The binder covered a mostly helical surface on an RNase III domain-containing protein from Methanoculleus, where exposed hydrophobic side chains lay among charged and polar ones. Every structure and binding outcome described here was computed rather than measured.

Target sequence: MEDEFFLHPIAIEETLDEIKTAVEERARALPEERNVRKKLDGWVLGITELQTKAAHIQQHIIPQVRRDLQFDFEDSNLILRVMVDGTAKDMFSDMLKEFPETRHPELRKSIYEFSKLPGKVESLAYLGNAALLLAAVHHLWASDTTPSKAMLDQKGQPFKDKKYQAQLERKWMLYENTIGFDHKPRSNIDKENHDRSTLVEAVFGLLYIKGGLDAVIKAMPLFLEEPDIKRELGSSRT

Starting 76-residue minibinder: MRLSDEEARELLRRAIRFAEENGEDPEAIREVEEAMEQGDLPLALHFMARILRKMYLRGVRKGDREIIYEFARGVR

This is the structural model for those sequences.
Amino acid sequence: MEDEFFLHPIAIEETLDEIKTAVEERARALPEERNVRKKLDGWVLGITELQTKAAHIQQHIIPQVRRDLQFDFEDSNLILRVMVDGTAKDMFSDMLKEFPETRHPELRKSIYEFSKLPGKVESLAYLGNAALLLAAVHHLWASDTTPSKAMLDQKGQPFKDKKYQAQLERKWMLYENTIGFDHKPRSNIDKENHDRSTLVEAVFGLLYIKGGLDAVIKAMPLFLEEPDIKRELGSSRT
Amino acid sequence: MRLSDEEARELLRRAIRFAEENGEDPEAIREVEEAMEQGDLPLALHFMARILRKMYLRGVRKGDREIIYEFARGVR
Repeated sequence: MEDEFFLHPIAIEETLDEIKTAVEERARALPEERNVRKKLDGWVLGITELQTKAAHIQQHIIPQVRRDLQFDFEDSNLILRVMVDGTAKDMFSDMLKEFPETRHPELRKSIYEFSKLPGKVESLAYLGNAALLLAAVHHLWASDTTPSKAMLDQKGQPFKDKKYQAQLERKWMLYENTIGFDHKPRSNIDKENHDRSTLVEAVFGLLYIKGGLDAVIKAMPLFLEEPDIKRELGSSRT
Repeated sequence: MRLSDEEARELLRRAIRFAEENGEDPEAIREVEEAMEQGDLPLALHFMARILRKMYLRGVRKGDREIIYEFARGVR
């Protein structure tokens, strides 16, 4: 294997469908009045909600990301896995209690793996941040002179500043369309920008893994679009 | 998803009628309808699934459970 950064493959939509089918089968085997039945029914509906988010991402988010990056992630599950949000974690963690390993070893493995995806997004974001910093230096160093540190600092801000990364995220609308449940309102725009930038950085982590530094360098102009400062300020609390 | 546009619209229409008959928030139903008008059927299905889950968690009548499951099975 020649991948520097291993990503365990996962089929997001197939996995959701497998879990939903198994939860529904277990629910049907129980009387309607049982508390366990009500919990299982709620999970069927929760998974249905997540399936619709995955379908929306496939239809509307992934094509825009591909166009903007000028890069084809051959496996749409790469973007889908970045989009699995921590707000769904508790549901899958609770499911493990109802599917003992002795009866459902493969399903339980799938539920567990799905429940861990949100934490792995931060690792991809860490990689993406590093790749962006190096690509920014490459982008700025292409002049006929050695750039000063001051120039690198000043001109490099759009590639590493959370506000600029969050603006690209707002173009892609990753944060509003995660595979998960409703986000709680953030009290502070800086915290929201951090969450949004993490998603962008994770996408750039994937871009680095699949396309190398050259793919990240090619994408640098995406950060040079002017931010819509009036729209961001206008969304503040009144 | 394995739904045709026509199948998705049929699921949505039946689920909207059910939600309206149960007095669900008209603004939430309008969000579903607006997504349908724009042709974003996965988003419409998402908004509808969220309404139905909230209805279920609040409590549903004996026969209403089958209507909700009919929607859930249709989303594949």

The binder's third helix lay along the target from D41 to Q59, while its fourth reached target K20, E32 and T48. This design was the first template, meaning the best design so far, against which each variant was compared.

Honestly, the I68Y mutant looked like a wash in the prediction. Tyrosine rested against target L45 from helix 4, just as isoleucine had, and its larger ring found no additional partner. The template kept isoleucine.

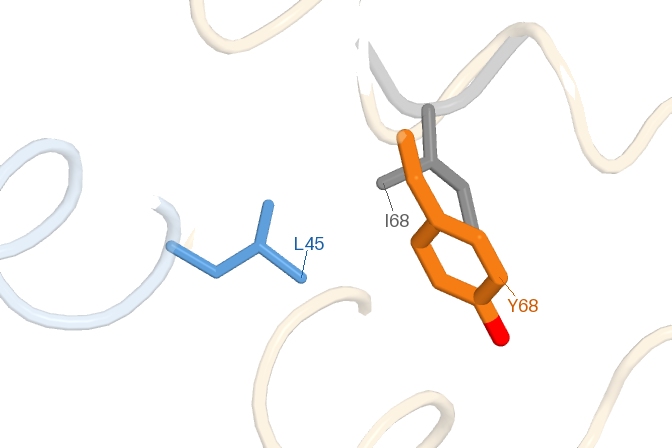
I68Y beside target L45, with the old side chain gray, the new one orange and target residues blue. The close-ups each come from a single predicted structure, whose polar contacts are dashed; the description keeps to bonds found in a majority of the models.

The P42H variant, modelled with the target, was seemingly a much weaker binder. In helix 3, proline had fitted against target A55, H56 and Q59. Histidine formed a hydrogen bond to Q59 but left the other two, and nearby binder D40 lost its bond to H56. The compact ring probably suited this spot better, and it stayed.

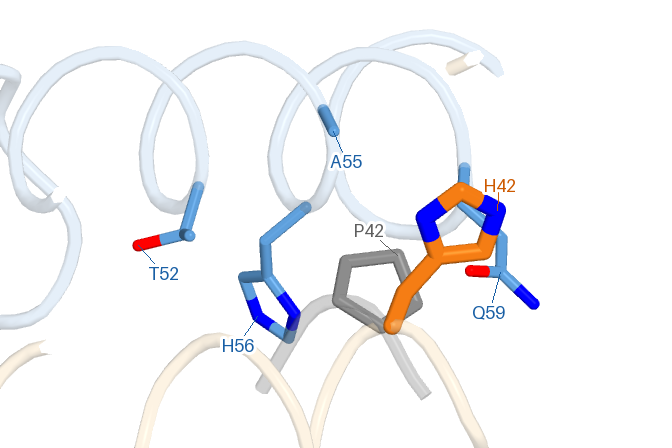
P42H with target T52, A55, H56 and Q59.

Next came L43I, R65M and V75W together, and this binder was predicted to bind far more weakly than the template. No reliable placement on the target emerged. Methionine could not reproduce the salt bridges from binder R65 to target E32 and D41, and tryptophan may have crowded target T48, but no single mutation could be blamed. All were dropped.

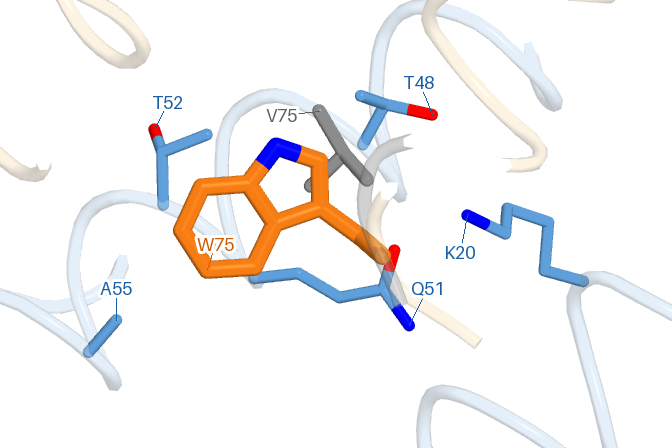
V75W with target K20, T48, Q51, T52 and A55.

The D40E, A49Q and F71L mutant looked like a large step backward in the model. The binder shifted: its E40 lost the aspartate's hold on target H56 and H60, Q49 touched target T48 as well as E49, and L71 lay on target L45 instead of T48. The template was retained.

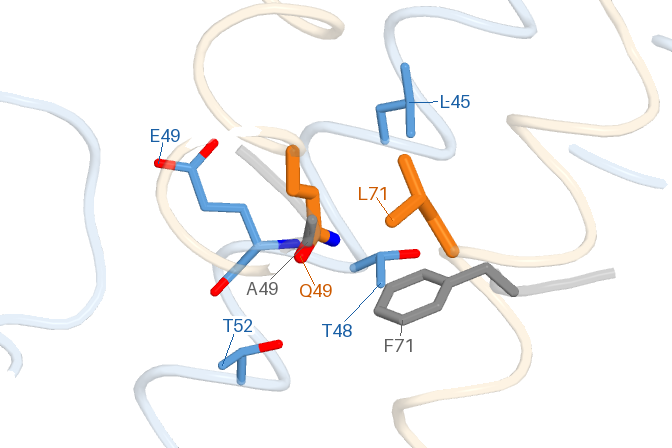
A49Q and F71L with target L45, T48, E49 and T52.

Modelled in the complex, the R76L variant was seemingly far weaker and was discarded. It had no dependable pose, although the binder's terminal arginine had only grazed target Q51. So little contact did not explain the loss.

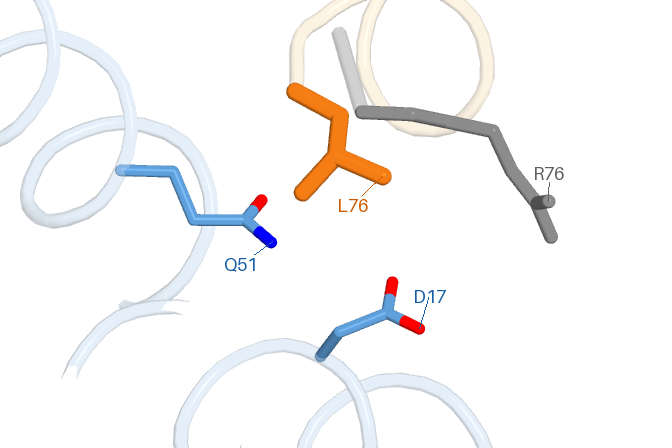
R76L with target D17 and Q51.

With M1L, the binder was predicted to bind more strongly than the template. Leucine sat against target A55 at the binder's N-terminus, as methionine had. Farther away, binder Y69 gained a hydrogen bond to target R37, while R73 lost its salt bridge to target E24. These changes offered no clear reason for the gain. M1L became the template.

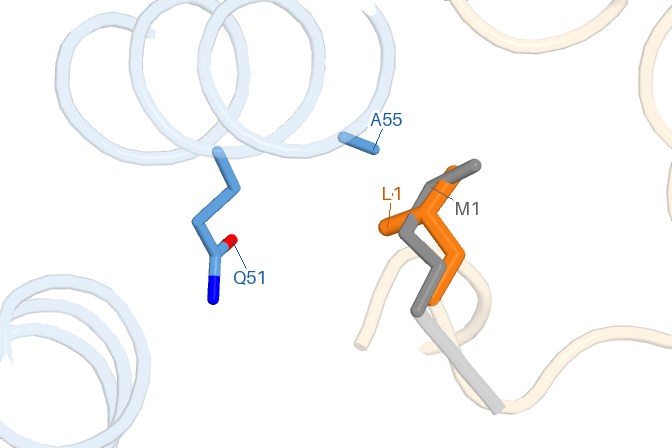
M1L with target Q51 and A55.

Honestly, the R53Q mutant looked like a major setback in the prediction. From helix 3, arginine had lain against target L45 and F181 and formed a salt bridge with E49. Glutamine, shorter and neutral, kept only L45. Both reach and positive charge probably mattered, and arginine stayed.

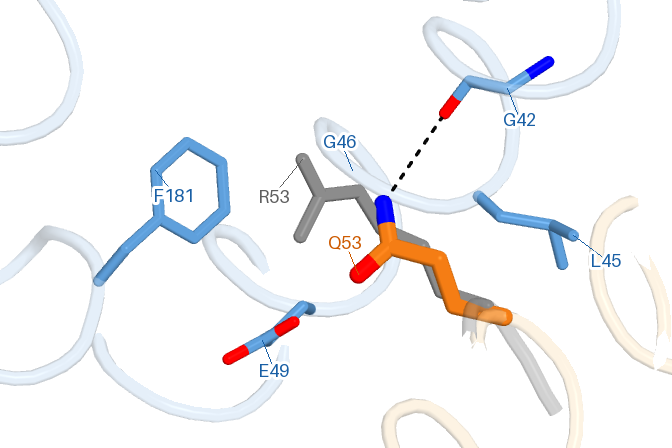
R53Q with target G42, L45, G46, E49 and F181.

The modelled L52M variant appeared to be a much weaker binder and was set aside. Either side chain merely brushed target L45, though binder H46 lost its hydrogen bond to the backbone of target E49. The contacts left the size of the drop unexplained.

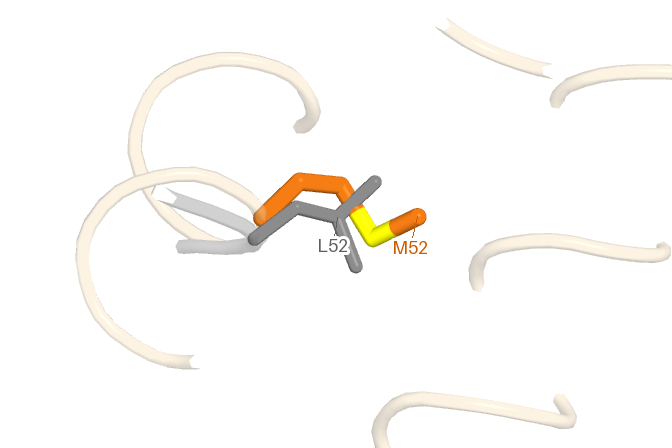
L52M, with no target residue close enough to be drawn.

D40E was then evaluated alone, and was predicted to bind more weakly than the template. From the loop before helix 3, aspartate had made hydrogen bonds to target H56 and H60, whereas glutamate scarcely reached H60. Since the charge was unchanged, the extra methylene probably misplaced the carboxylate. Aspartate was kept.

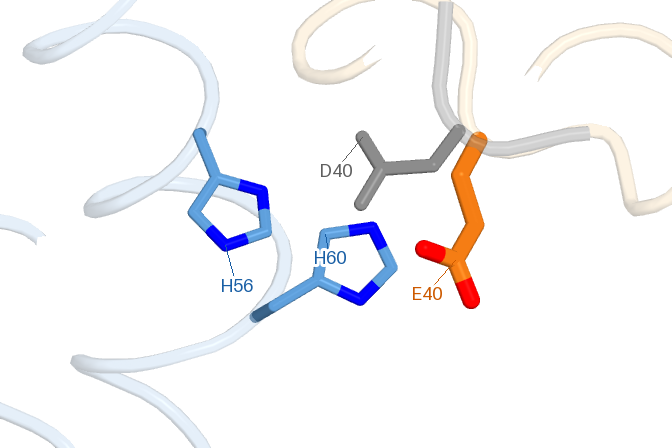
D40E with target H56 and H60.

The R65P mutant looked, by computation, like a long step backward. In this template, arginine had donated a hydrogen bond to the backbone of target E32, while proline made no lasting contact. Proline also lacks a backbone NH and may have disturbed helix 4. It was not adopted.

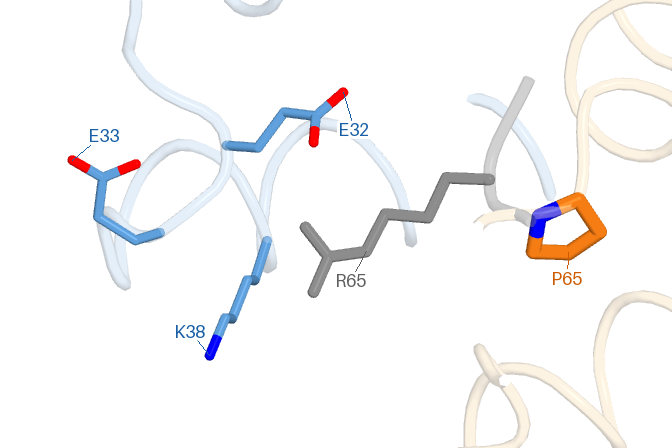
R65P with target E32, E33 and K38.

The variant combining E20K, I67V and Y69L, modelled with the target, was seemingly a stronger binder. Binder positions 20 and 67 made no persistent target contact before or after. Leucine at 69 gave up tyrosine's hydrogen bonds to target R37 and D41, but still touched D41 and now met target L45. Binder Y56 also traded its bond to D41 for one to the backbone of target K38. Better hydrophobic packing was a plausible cause, though no mutation was isolated. All three entered the template.

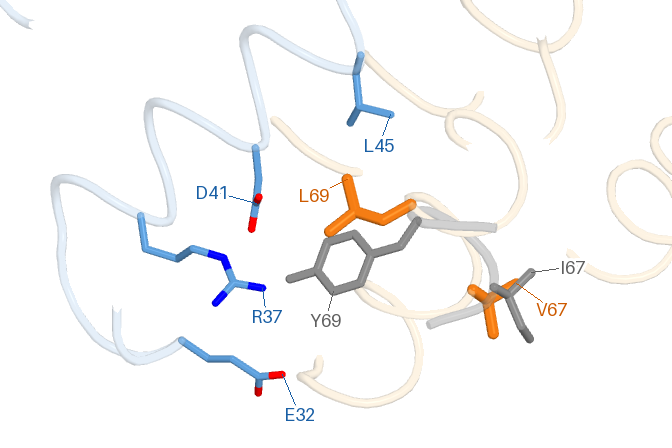
Y69L and I67V with target E32, R37, D41 and L45.

With R53D, the binder was predicted to bind far more weakly. Aspartate still touched target L45, but lost F181 and put a negative charge beside target E49 in place of the salt bridge. As with glutamine, the result suggested a need for a long, positive side chain, so arginine remained.

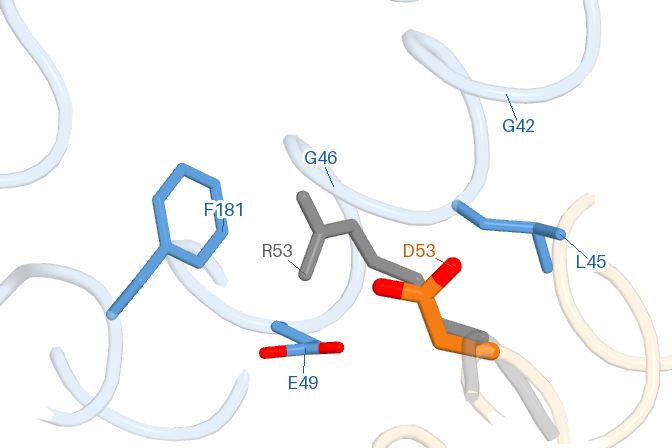
R53D with target G42, L45, G46, E49 and F181.

Honestly, the A49N, Y56M and V75H mutant looked like a steep decline in the model. In helix 3, Y56 had covered target D41, G42 and L45 and bonded to the K38 backbone; methionine kept only L45. Binder N49 moved from target E49 to T48, and H75 lost valine's backbone hydrogen bond to target K20. Any of these could have contributed, and none was kept.

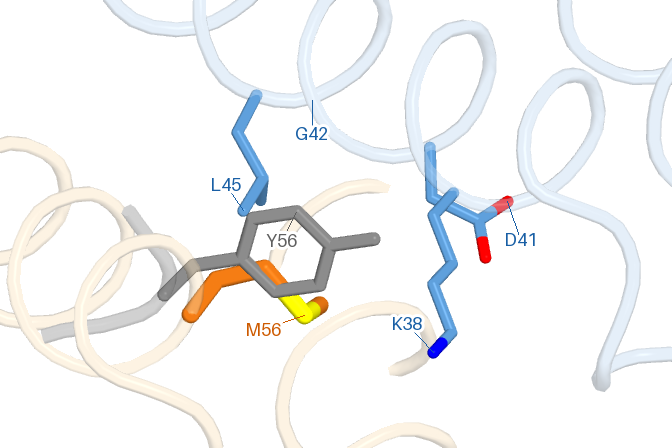
Y56M with target K38, D41, G42 and L45.

The K62R, I68F and A72L variant of helix 4 was seemingly far weaker when modelled. Binder position 62 lost its salt bridge to target E32, and F68 hardly touched target L45. L72 spread over target V44, L45 and T48 but lost alanine's backbone bond to target K20, while binder L69 lost its packing. The added bulk may have pushed the helix out of place. The template stood.

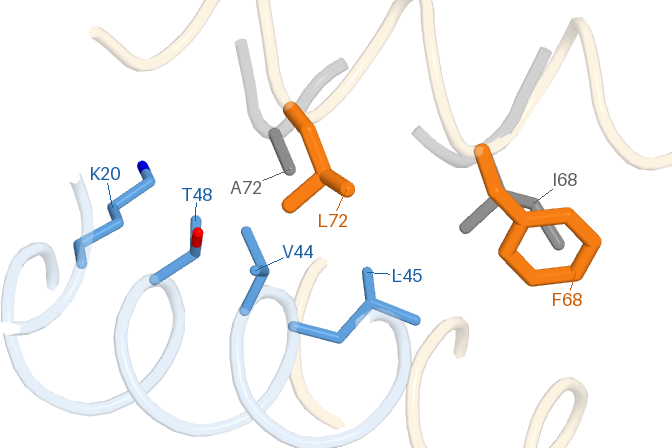
A72L and I68F with target K20, V44, L45 and T48.

Evaluated together, D40E, Y56D and R65E gave a binder predicted to bind much more weakly, and it was rejected. No trustworthy pose was found. Besides repeating D40E, the set introduced acids where the template faced target D41 and E32, so repulsion was a reasonable suspect.

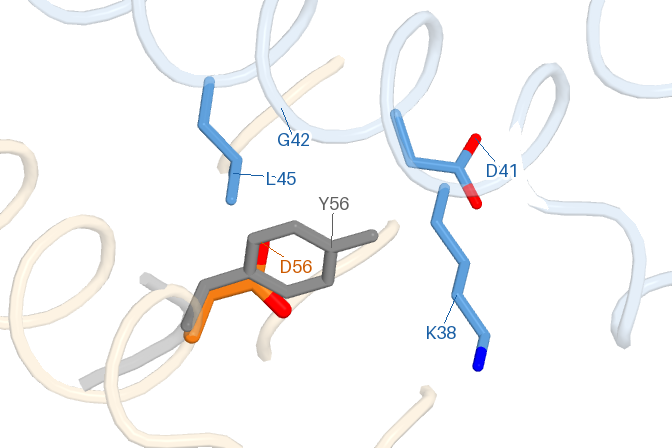
Y56D with target K38, D41, G42 and L45, the variant laid onto the earlier design's pose.

On its own, the K62R mutant looked like a wash in the prediction. Arginine preserved lysine's salt bridge to target E32 and added some packing there. Either positive residue seemed to serve, which suggested that K62R alone had not caused the earlier triple mutant's decline. Lysine stayed.

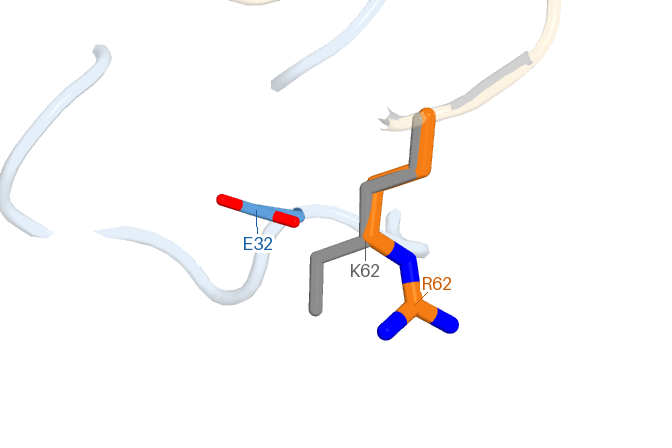
K62R with target E32.

The best design therefore carried M1L, E20K, I67V and Y69L. It was predicted to bind far better than the start, with a confidently modelled interface.

Final sequence: LRLSDEEARELLRRAIRFAKENGEDPEAIREVEEAMEQGDLPLALHFMARILRKMYLRGVRKGDREVILEFARGVR

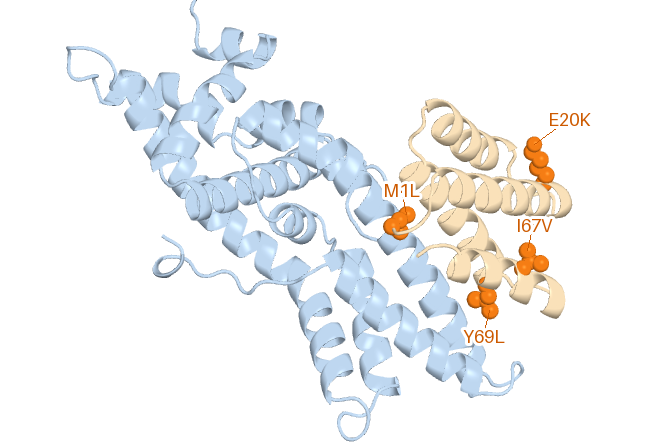
The whole final complex, with the target pale blue, the binder pale orange and side chains that differ from the start as orange spheres.

Overall, the predictions favored hydrophobic cover for target L45, supplied by binder Y56, I68 and L69, with tyrosine also tolerated at 68. They favored a long, positive side chain at binder 53 to span target L45, E49 and F181. At one end of the site, binder D40 suited target H56 and H60, compact P42 fitted against A55, H56 and Q59, and leucine was preferred to methionine at binder position 1. At the other end, target E32 was met by lysine or arginine at binder 62 and arginine at 65. In between, binder H46 bonded to target E49 and T52, though it was never varied.

The predictions disfavored lengthening binder D40, putting histidine at 42 or proline at 65, and placing an acid opposite target E49. Larger residues at binder 49, 72 and 75, and acids at 56 and 65, also fared poorly, but only in combinations. Even binder L52 and R76, which hardly met the target, were best left alone on this evidence.